Side-chain requirements of a minibinder for a Sutterella FeoC domain protein

The starting design is a 64-residue, three-helix minibinder modelled against a transcriptional regulator HTH-type FeoC domain-containing protein from Sutterella. All structures and binding effects described here are computed predictions, not experimental measurements.

Target sequence, possibly one domain of the protein: MLSVSEIRTLIKERPGISLRDLALHFRVSPGMMEMMVSKLVDRGDVETVVPTSCCGGDCGCSSEDHGKHYKLTLKAFREMEA

Starting design: SNENYVDFFKYFLGDDTEDPKEIVEKYPDFKKEILKLGKKFGVPESEVKQMLEAVEEYIKKLQN

Backbone model:
């Protein structure tokens, strides 16, 4: 269930996914998820992004978008499409 | 199964770490780093222990 491959796949399918949603999906603590994702970032598979779904225009983000959001790097995206 | 944590361990070691002897030699460094990162990111001790126990079981199998 929780593997590097599955983390990359979920981020590919849901660009901009929050750390919280990742942790909920894989049923681990946010700390554990952040630790694992930080290694993917370090290796250039994932990058952190500013959330674009809410704060991109209206700033009506009273919701739970506190924390890091992620998307695949171009490198990782191209590798998964090949 | 706990193969998910083993998969992360192998990813942590790098793309070319497939030799069982090298894997066993690098485990102490992995454990040390995971304990450090666990404290840094506030990972519950039970989750850190679960990950390390899964990887240790894998290491024991490699040593047979």
């Amino acid at each position: 269930m929780l593997s590097v491959s599955e983390i990359r796949t979920l981020i590919k399918e849901r660009p901009g996914i929050s750390l919280r949603d990742l942790a909920l999906h894989f049923r681990v603590s946010p700390g554990m998820m952040e630790m694992m994702v930080s290694k993917l970032v370090d290796r250039g598979d994932v990058e952190t992004v500013v959330p674009t779904s809410c704060c991109g225009g209206d700033c009506g983000c009273s919701s739970e978008d506190h924390g890091k959001h992620y998307k695949l790097t171009l490198k990782a995206f191209r590798e998964m499409e090949a | 199964s706990n193969e998910n944590y083993v998969d992360f361990f192998k990813y942590f070691l790098g793309d070319d770490t497939e030799d069982p002897k090298e894997i066993v030699e690098k485990y102490p460094d992995f454990k040390k780093e995971i304990l450090k990162l666990g404290k840094k990111f506030g990972v519950p001790e039970s989750e850190v222990k679960q990950m390390l126990e899964a990887v240790e079981e894998y290491i024991k199998k490699l040593q047979n």

The binder's first helix lays F8, Y11 and F12 across a surface formed by target V4, M36, K39, L40 and R43. Its second and third helices gather around target M32 and M35. Polar contacts border these surfaces: binder D7 hydrogen bonds to the backbone of target V4, binder D15 forms a salt bridge with target R43, and binder E47 hydrogen bonds to target S29. Each mutant is built on and compared with the current lead, initially this design.

1. F to M at position 12 replaces a first-helix ring that rests against target K39. The mutant should bind about as well as the current lead and is not kept. Methionine retains the contact, suggesting that a flexible nonpolar chain can also cover the lysine's hydrocarbon stem.

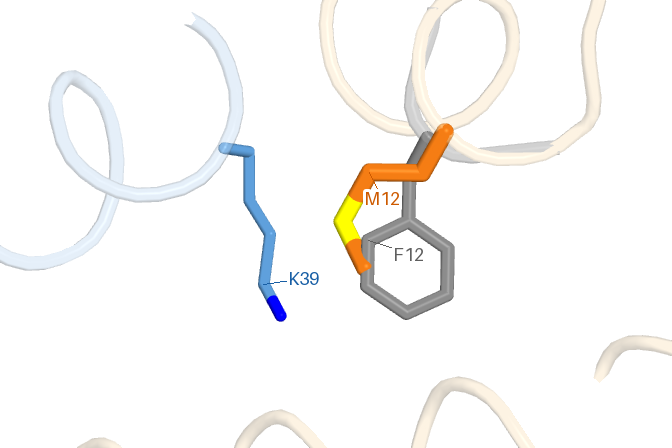
F to M at position 12 beside target K39, with the old side chain gray, the new one orange and target residues blue. In every panel, a dashed line is a polar contact in that particular model; the text counts only contacts that most of the models share.

2. F to Y at position 41 adds a hydroxyl to a second-helix ring lying over target G31, E34 and M35. In predicted binding, this is neither a clear gain nor a loss, and the current lead stands. Tyrosine meets the same residues, so the shared ring probably does the work.

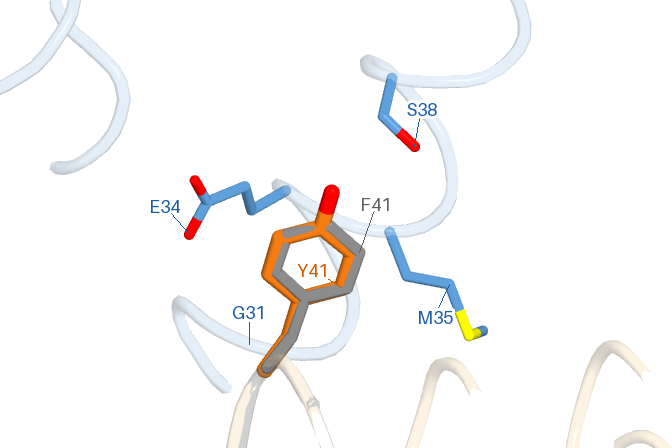
F to Y at position 41, with target G31, E34, M35 and S38.

3. I to V at position 59 shortens a third-helix residue with no persistent target contact. The computed verdict is essentially unchanged binding, and isoleucine stays. Valine is likewise away from the interface, which may explain the indifference.

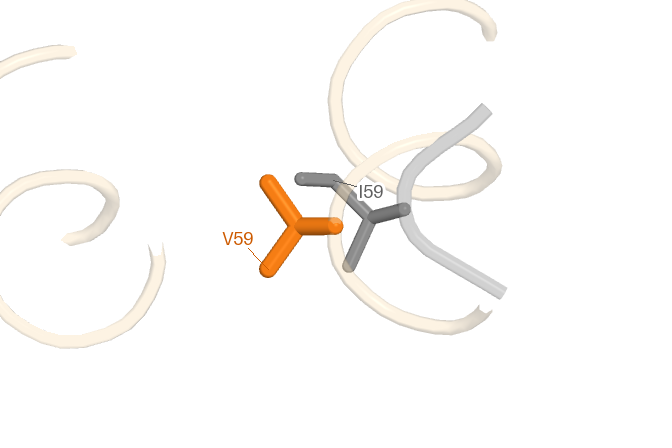
I to V at position 59, with no target residue near enough to draw.

4. E to K at position 25 reverses a second-helix charge that does not engage the target. Carrying it, the binder is expected to attach about as firmly as before, and the mutation is dropped. Lysine finds no target partner either.

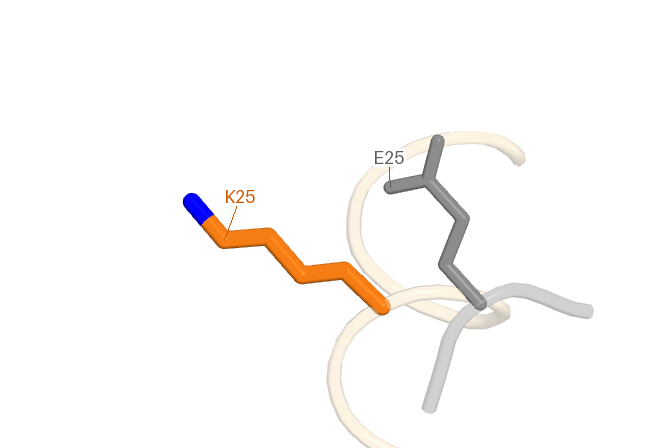
E to K at position 25, with no target residue within drawing range.

5. N to D at position 4 alters a residue of the N-terminal loop that touches target M1 and L2. The change is predicted to be neutral for binding and is not adopted. Aspartate keeps target L2 and hydrogen bonds to its backbone, but leaves M1, while binder E47 loses its bond to the backbone of target S29. The gains and losses may cancel.

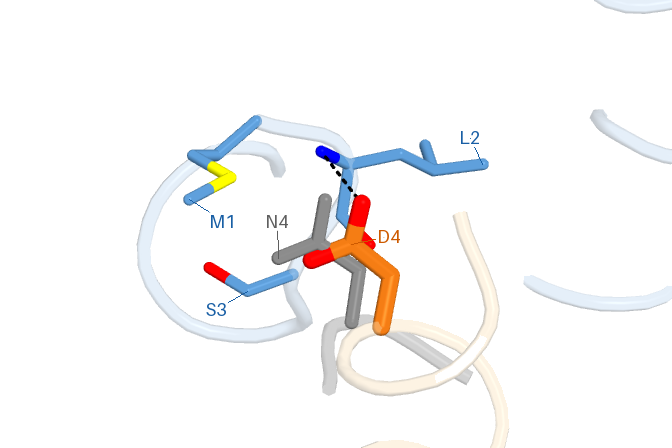
N to D at position 4, with target M1, L2 and S3.

6. Y to W at position 11 enlarges a first-helix ring that sits among target V4, K39, L40 and R43 and hydrogen bonds to target D45. The mutant is modelled to bind about as strongly as the current lead, which is retained. Tryptophan preserves the packing and a backbone hydrogen bond to target R43, but not the bond to D45. That bond seems dispensable when a large ring fills the site, although new contacts elsewhere may compensate.

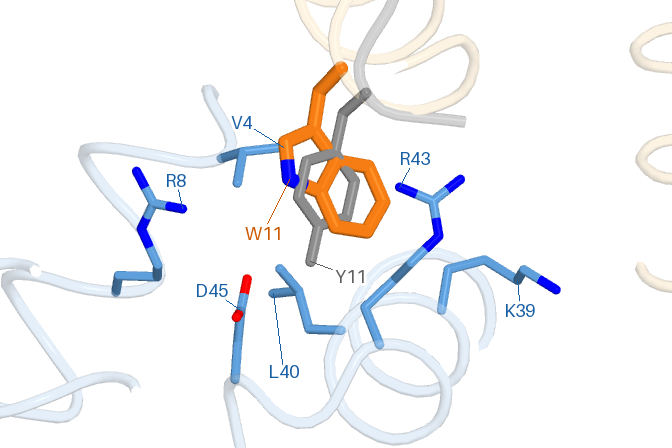
Y to W at position 11, with target V4, K39, L40, R43 and D45.

7. E to Y at position 3 replaces a loop residue that has no lasting contact with the target. The mutant should bind far more avidly, and it becomes the current lead. Tyrosine lies against target L2, and binder N4 exchanges its packing there for a backbone-to-backbone hydrogen bond. The ring plausibly offers leucine a nonpolar partner that glutamate could not, securing the loop to the target's N-terminus.

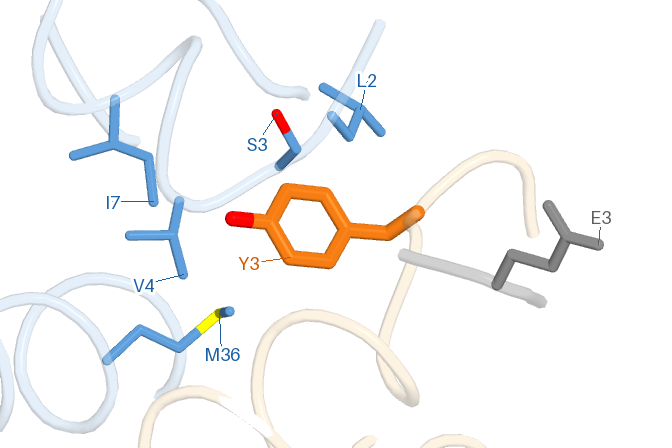
E to Y at position 3, with the old binder laid onto the new pose, near target L2, S3, V4, I7 and M36.

8. E to T at position 18 is combined with F to Y at position 41. The glutamate lies in a loop off the interface, while the phenylalanine now covers target G31, E34, M35 and S38. In predicted binding the pair is an improvement, and both mutations enter the current lead. Threonine stays off the target and tyrosine keeps the same partners, so the contacts do not explain the gain. Tyrosine alone was neutral in an earlier background, but neither mutation is isolated in this one.

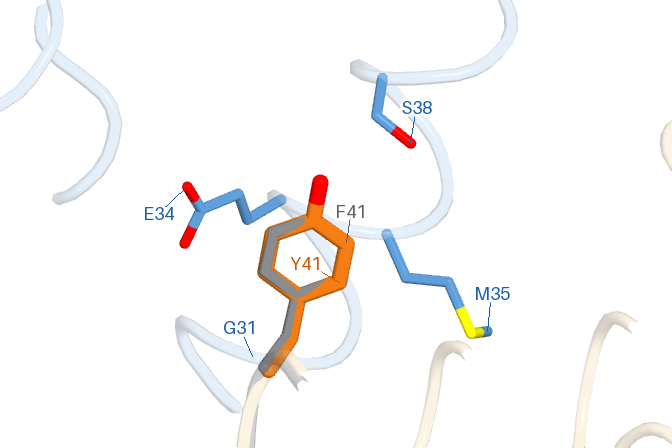
F to Y at position 41 against target G31, E34, M35 and S38.

9. Y to L at position 5 accompanies Y to F at position 41. In the current lead, the first tyrosine reaches from its loop to target M32 and M36, and the second spans target G31, E34, M35 and S38. The computed verdict is greatly reduced binding, and both tyrosines stay. Leucine makes no stable contact, phenylalanine leaves target S38, and the salt bridge from binder D15 disappears. Uncovering the methionines, which pair well with aromatic rings, is a plausible cause, though the two mutations cannot be separated.

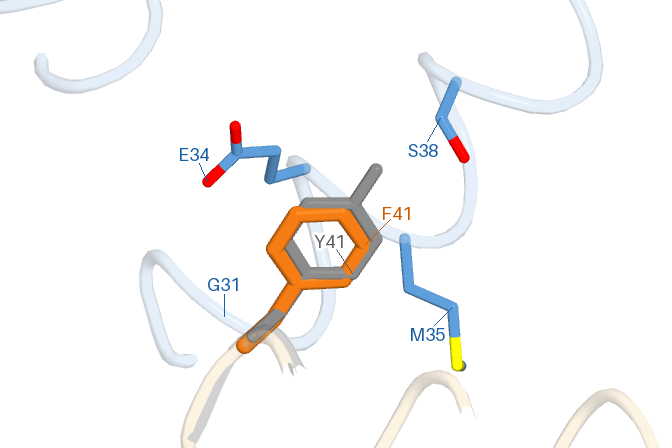
Y to F at position 41, with target G31, E34, M35 and S38.

10. Y to F at position 11 removes the hydroxyl from the ring bonded to target D45, while G to W at position 14 replaces a loop glycine that grazes target R43. With both, the binder is expected to attach far less firmly, and neither is kept. Phenylalanine retains the packing but loses the hydrogen bonds to target D45 and R43. Tryptophan settles against that arginine, whose salt bridge to binder D15 is lost. Disturbed polar contacts or the loss of glycine's flexibility could be responsible.

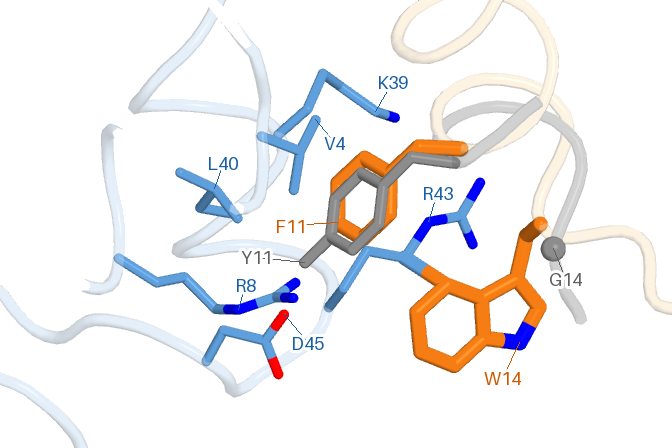
Y to F at position 11 and G to W at position 14, with target V4, K39, L40, R43 and D45.

11. Y to T at position 3 removes a ring that now touches target L2 and V28 and hydrogen bonds to the backbone of target R27. The change is predicted to destabilize binding and is discarded. Threonine reaches only target L2, probably being too short to bridge these segments of the target.

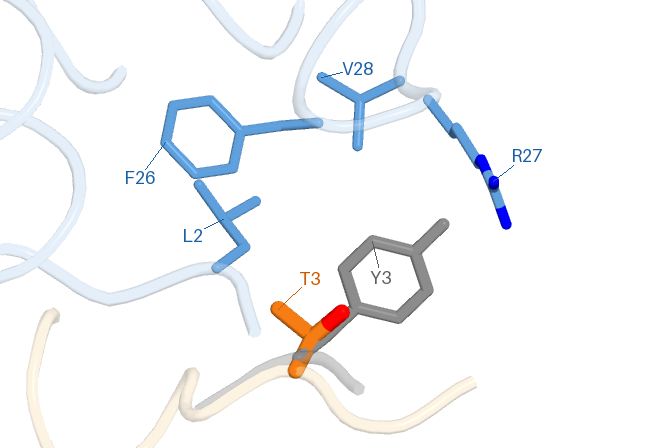
Y to T at position 3, with target L2, F26, R27 and V28.

12. F to I at position 8 is paired with V to I at position 48. The first-helix phenylalanine contacts target V4, M36 and K39, whereas the third-helix valine only brushes target M32. The mutant is modelled to bind much less strongly than the current lead and is set aside. Binder I8 keeps only target M36, and binder I48 has no regular partner. Losing the ring's broad surface may loosen the interface, though position 48 could contribute.

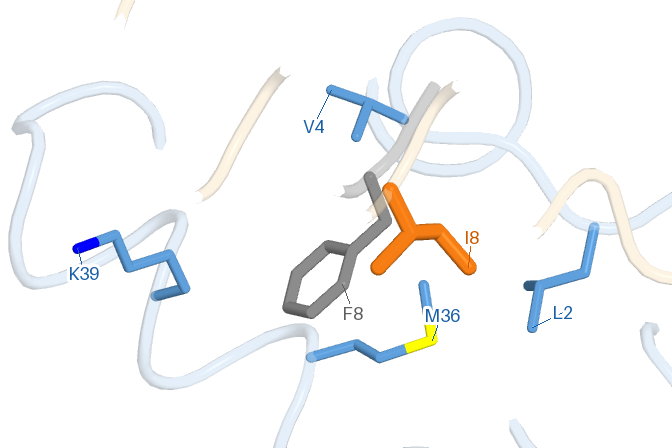
F to I at position 8, with target L2, V4, M36 and K39.

13. Y to D at position 11 puts a short acid in place of the ring nestled among target V4, K39, L40 and R43. The mutant should bind far less avidly, so tyrosine remains. Aspartate still touches target V4 and forms a salt bridge with R43, but gives up K39, L40 and D45. Since tryptophan was tolerated, the likely lesson is that a charge pair cannot replace a large packing surface here.

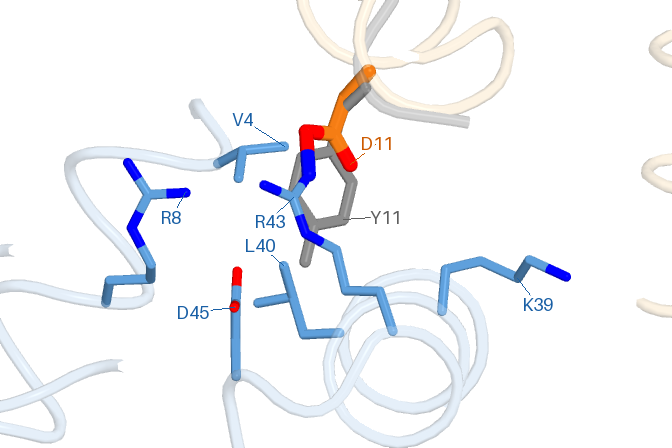
Y to D at position 11, with target V4, K39, L40, R43 and D45.

14. V to Y at position 43 enlarges a binder loop residue tucked against target G31, M32 and M35. For predicted binding this is a large step backward, and valine is retained. The mutant cannot be placed reliably on the target, so its contacts are unknown. The ring may simply be too bulky for the space.

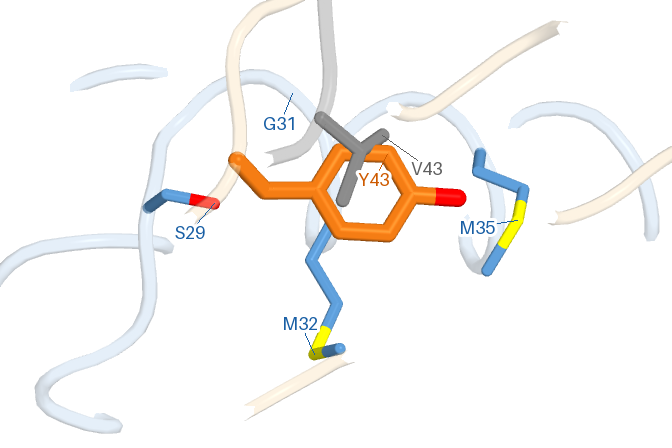
V to Y at position 43, with target S29, G31, M32 and M35.

15. Y to I at position 5 replaces the ring covering target M32 and M36. The computed verdict is sharply reduced binding, and the current lead stands. Isoleucine fails to hold either methionine, and binder Y3 and E47 lose hydrogen bonds to the target backbone. Leucine also disengaged here, which suggests that the site needs tyrosine's reach or flat face, beyond mere hydrophobicity.

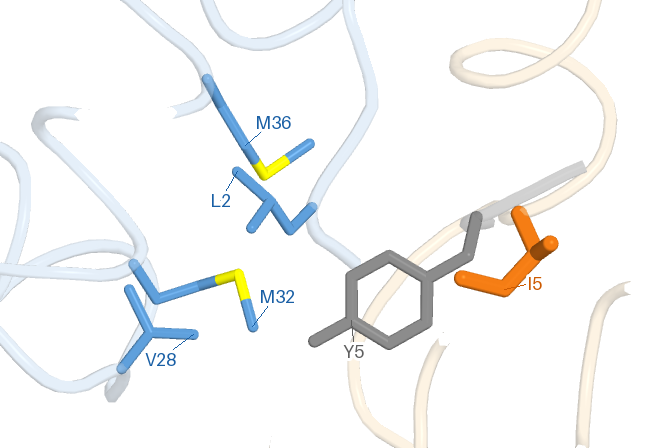
Y to I at position 5, with target L2, V28, M32 and M36.

16. A to S at position 54 adds a hydroxyl to a third-helix residue without sustained target contact. Carrying it, the binder is expected to attach more firmly, and this mutant becomes the current lead. Serine also stays off the target, but the N-terminal contacts rearrange. Binder Y3 gains target M1 and moves its hydrogen bond from the backbone of target R27 to that of F26. Binder Y5 gains target L2, while binder N2 and N4 lose their backbone bonds to it. Any benefit is presumably indirect, by a route the contacts do not reveal.

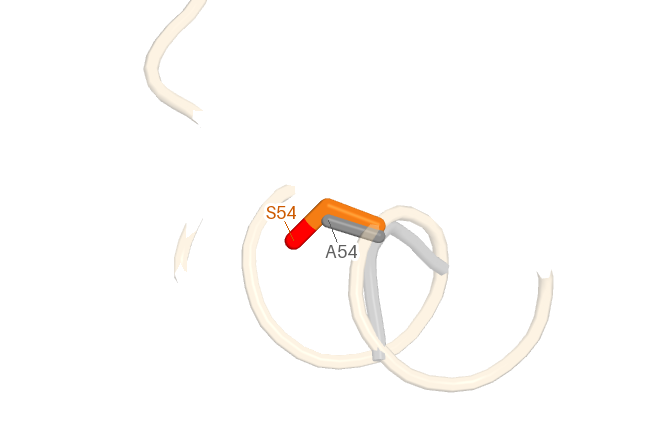
A to S at position 54, with no target residue close enough to show.

17. Y to H at position 3 comes with Y to R at position 5. The first ring contacts target M1, L2, F26 and V28, and the second target L2 and M36. The pair is predicted to be strongly destabilizing for binding and is not kept. Histidine loses its hold, and arginine only skims target L2 and V28. These more polar side chains probably suit the nonpolar patch poorly, though their separate effects are unknown.

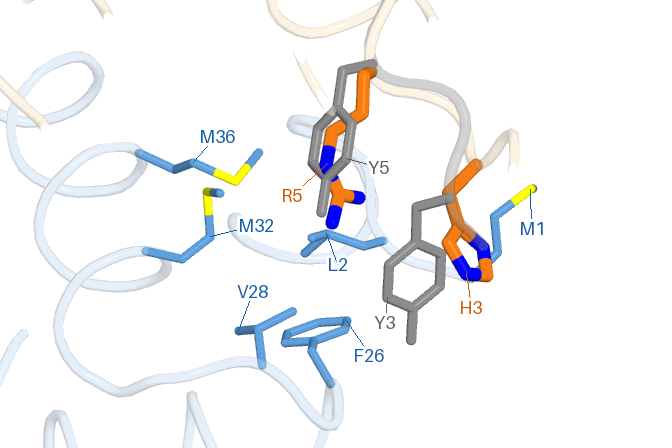
Y to H at position 3 and Y to R at position 5, with target M1, L2, F26, V28, M32 and M36.

18. D to N at position 7 and Y to L at position 11 alter the first helix, where aspartate bonds to the backbone of target V4 and tyrosine fills the site between target V4 and R43. The mutant is modelled to bind far less strongly, leaving the current lead in place. Asparagine scarcely reaches target V4, and leucine loses target L40 and the hydrogen bonds to R43 and D45. A weaker, uncharged acceptor and a smaller packing surface may both matter.

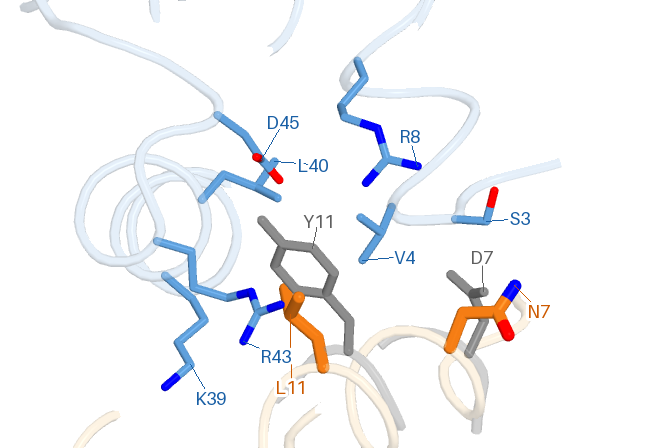
Y to L at position 11 and D to N at position 7, with target S3, V4, K39, L40, R43 and D45.

19. F to I at position 12 joins E to D at position 47. The ring leans on target K39, while the third-helix glutamate touches target M32 and bonds to both the side chain and backbone of target S29. The mutant should bind far less avidly and is not adopted. Isoleucine keeps target K39, and aspartate keeps target M32 and the side-chain bond, but loses the backbone bond. The acid's shorter reach may be costly, as may a β-branched residue in the first helix.

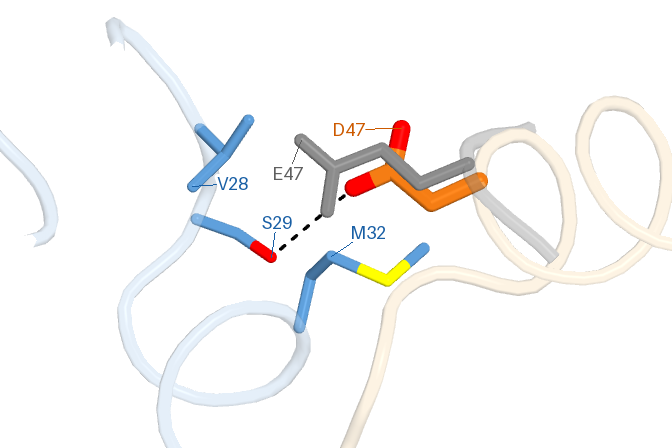
E to D at position 47, with target V28, S29 and M32.

The best design overall is mutant 16, carrying E to Y at position 3, E to T at position 18, F to Y at position 41 and A to S at position 54. It is predicted to bind far better than the starting design, and its interface is modelled with confidence.

Final design: SNYNYVDFFKYFLGDDTTDPKEIVEKYPDFKKEILKLGKKYGVPESEVKQMLESVEEYIKKLQN

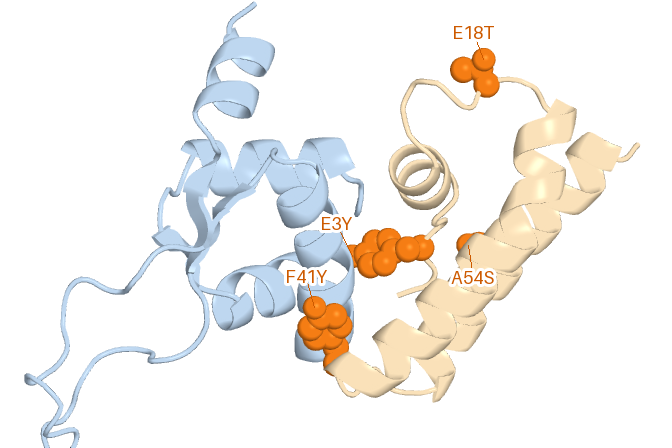
The final complex, with the target pale blue, the binder pale orange and side chains that differ from the start as orange spheres.

The predictions favor a binder that covers this target's nonpolar surfaces with aromatic rings. Tyrosines at positions 3 and 5 together engage target M1, L2, F26, V28 and M36, and position 11 favors tyrosine or tryptophan against target V4, K39, L40 and R43. Binder F8 appears worth keeping beside target M36 and K39, while position 12 tolerates methionine. Around target M32 and M35, the favored design has a ring at position 41, a compact valine at 43, and nonpolar I34, L37 and M51. Its acids at positions 7, 15 and 47 meet the target's V4 backbone, R43 and S29 respectively, although none is tested alone. The predictions argue against smaller nonaromatic residues at positions 3, 5 and 11 and a bulky ring at 43 and, less certainly because the evidence comes from paired mutations, against neutralizing position 7, enlarging 14 or shortening 47.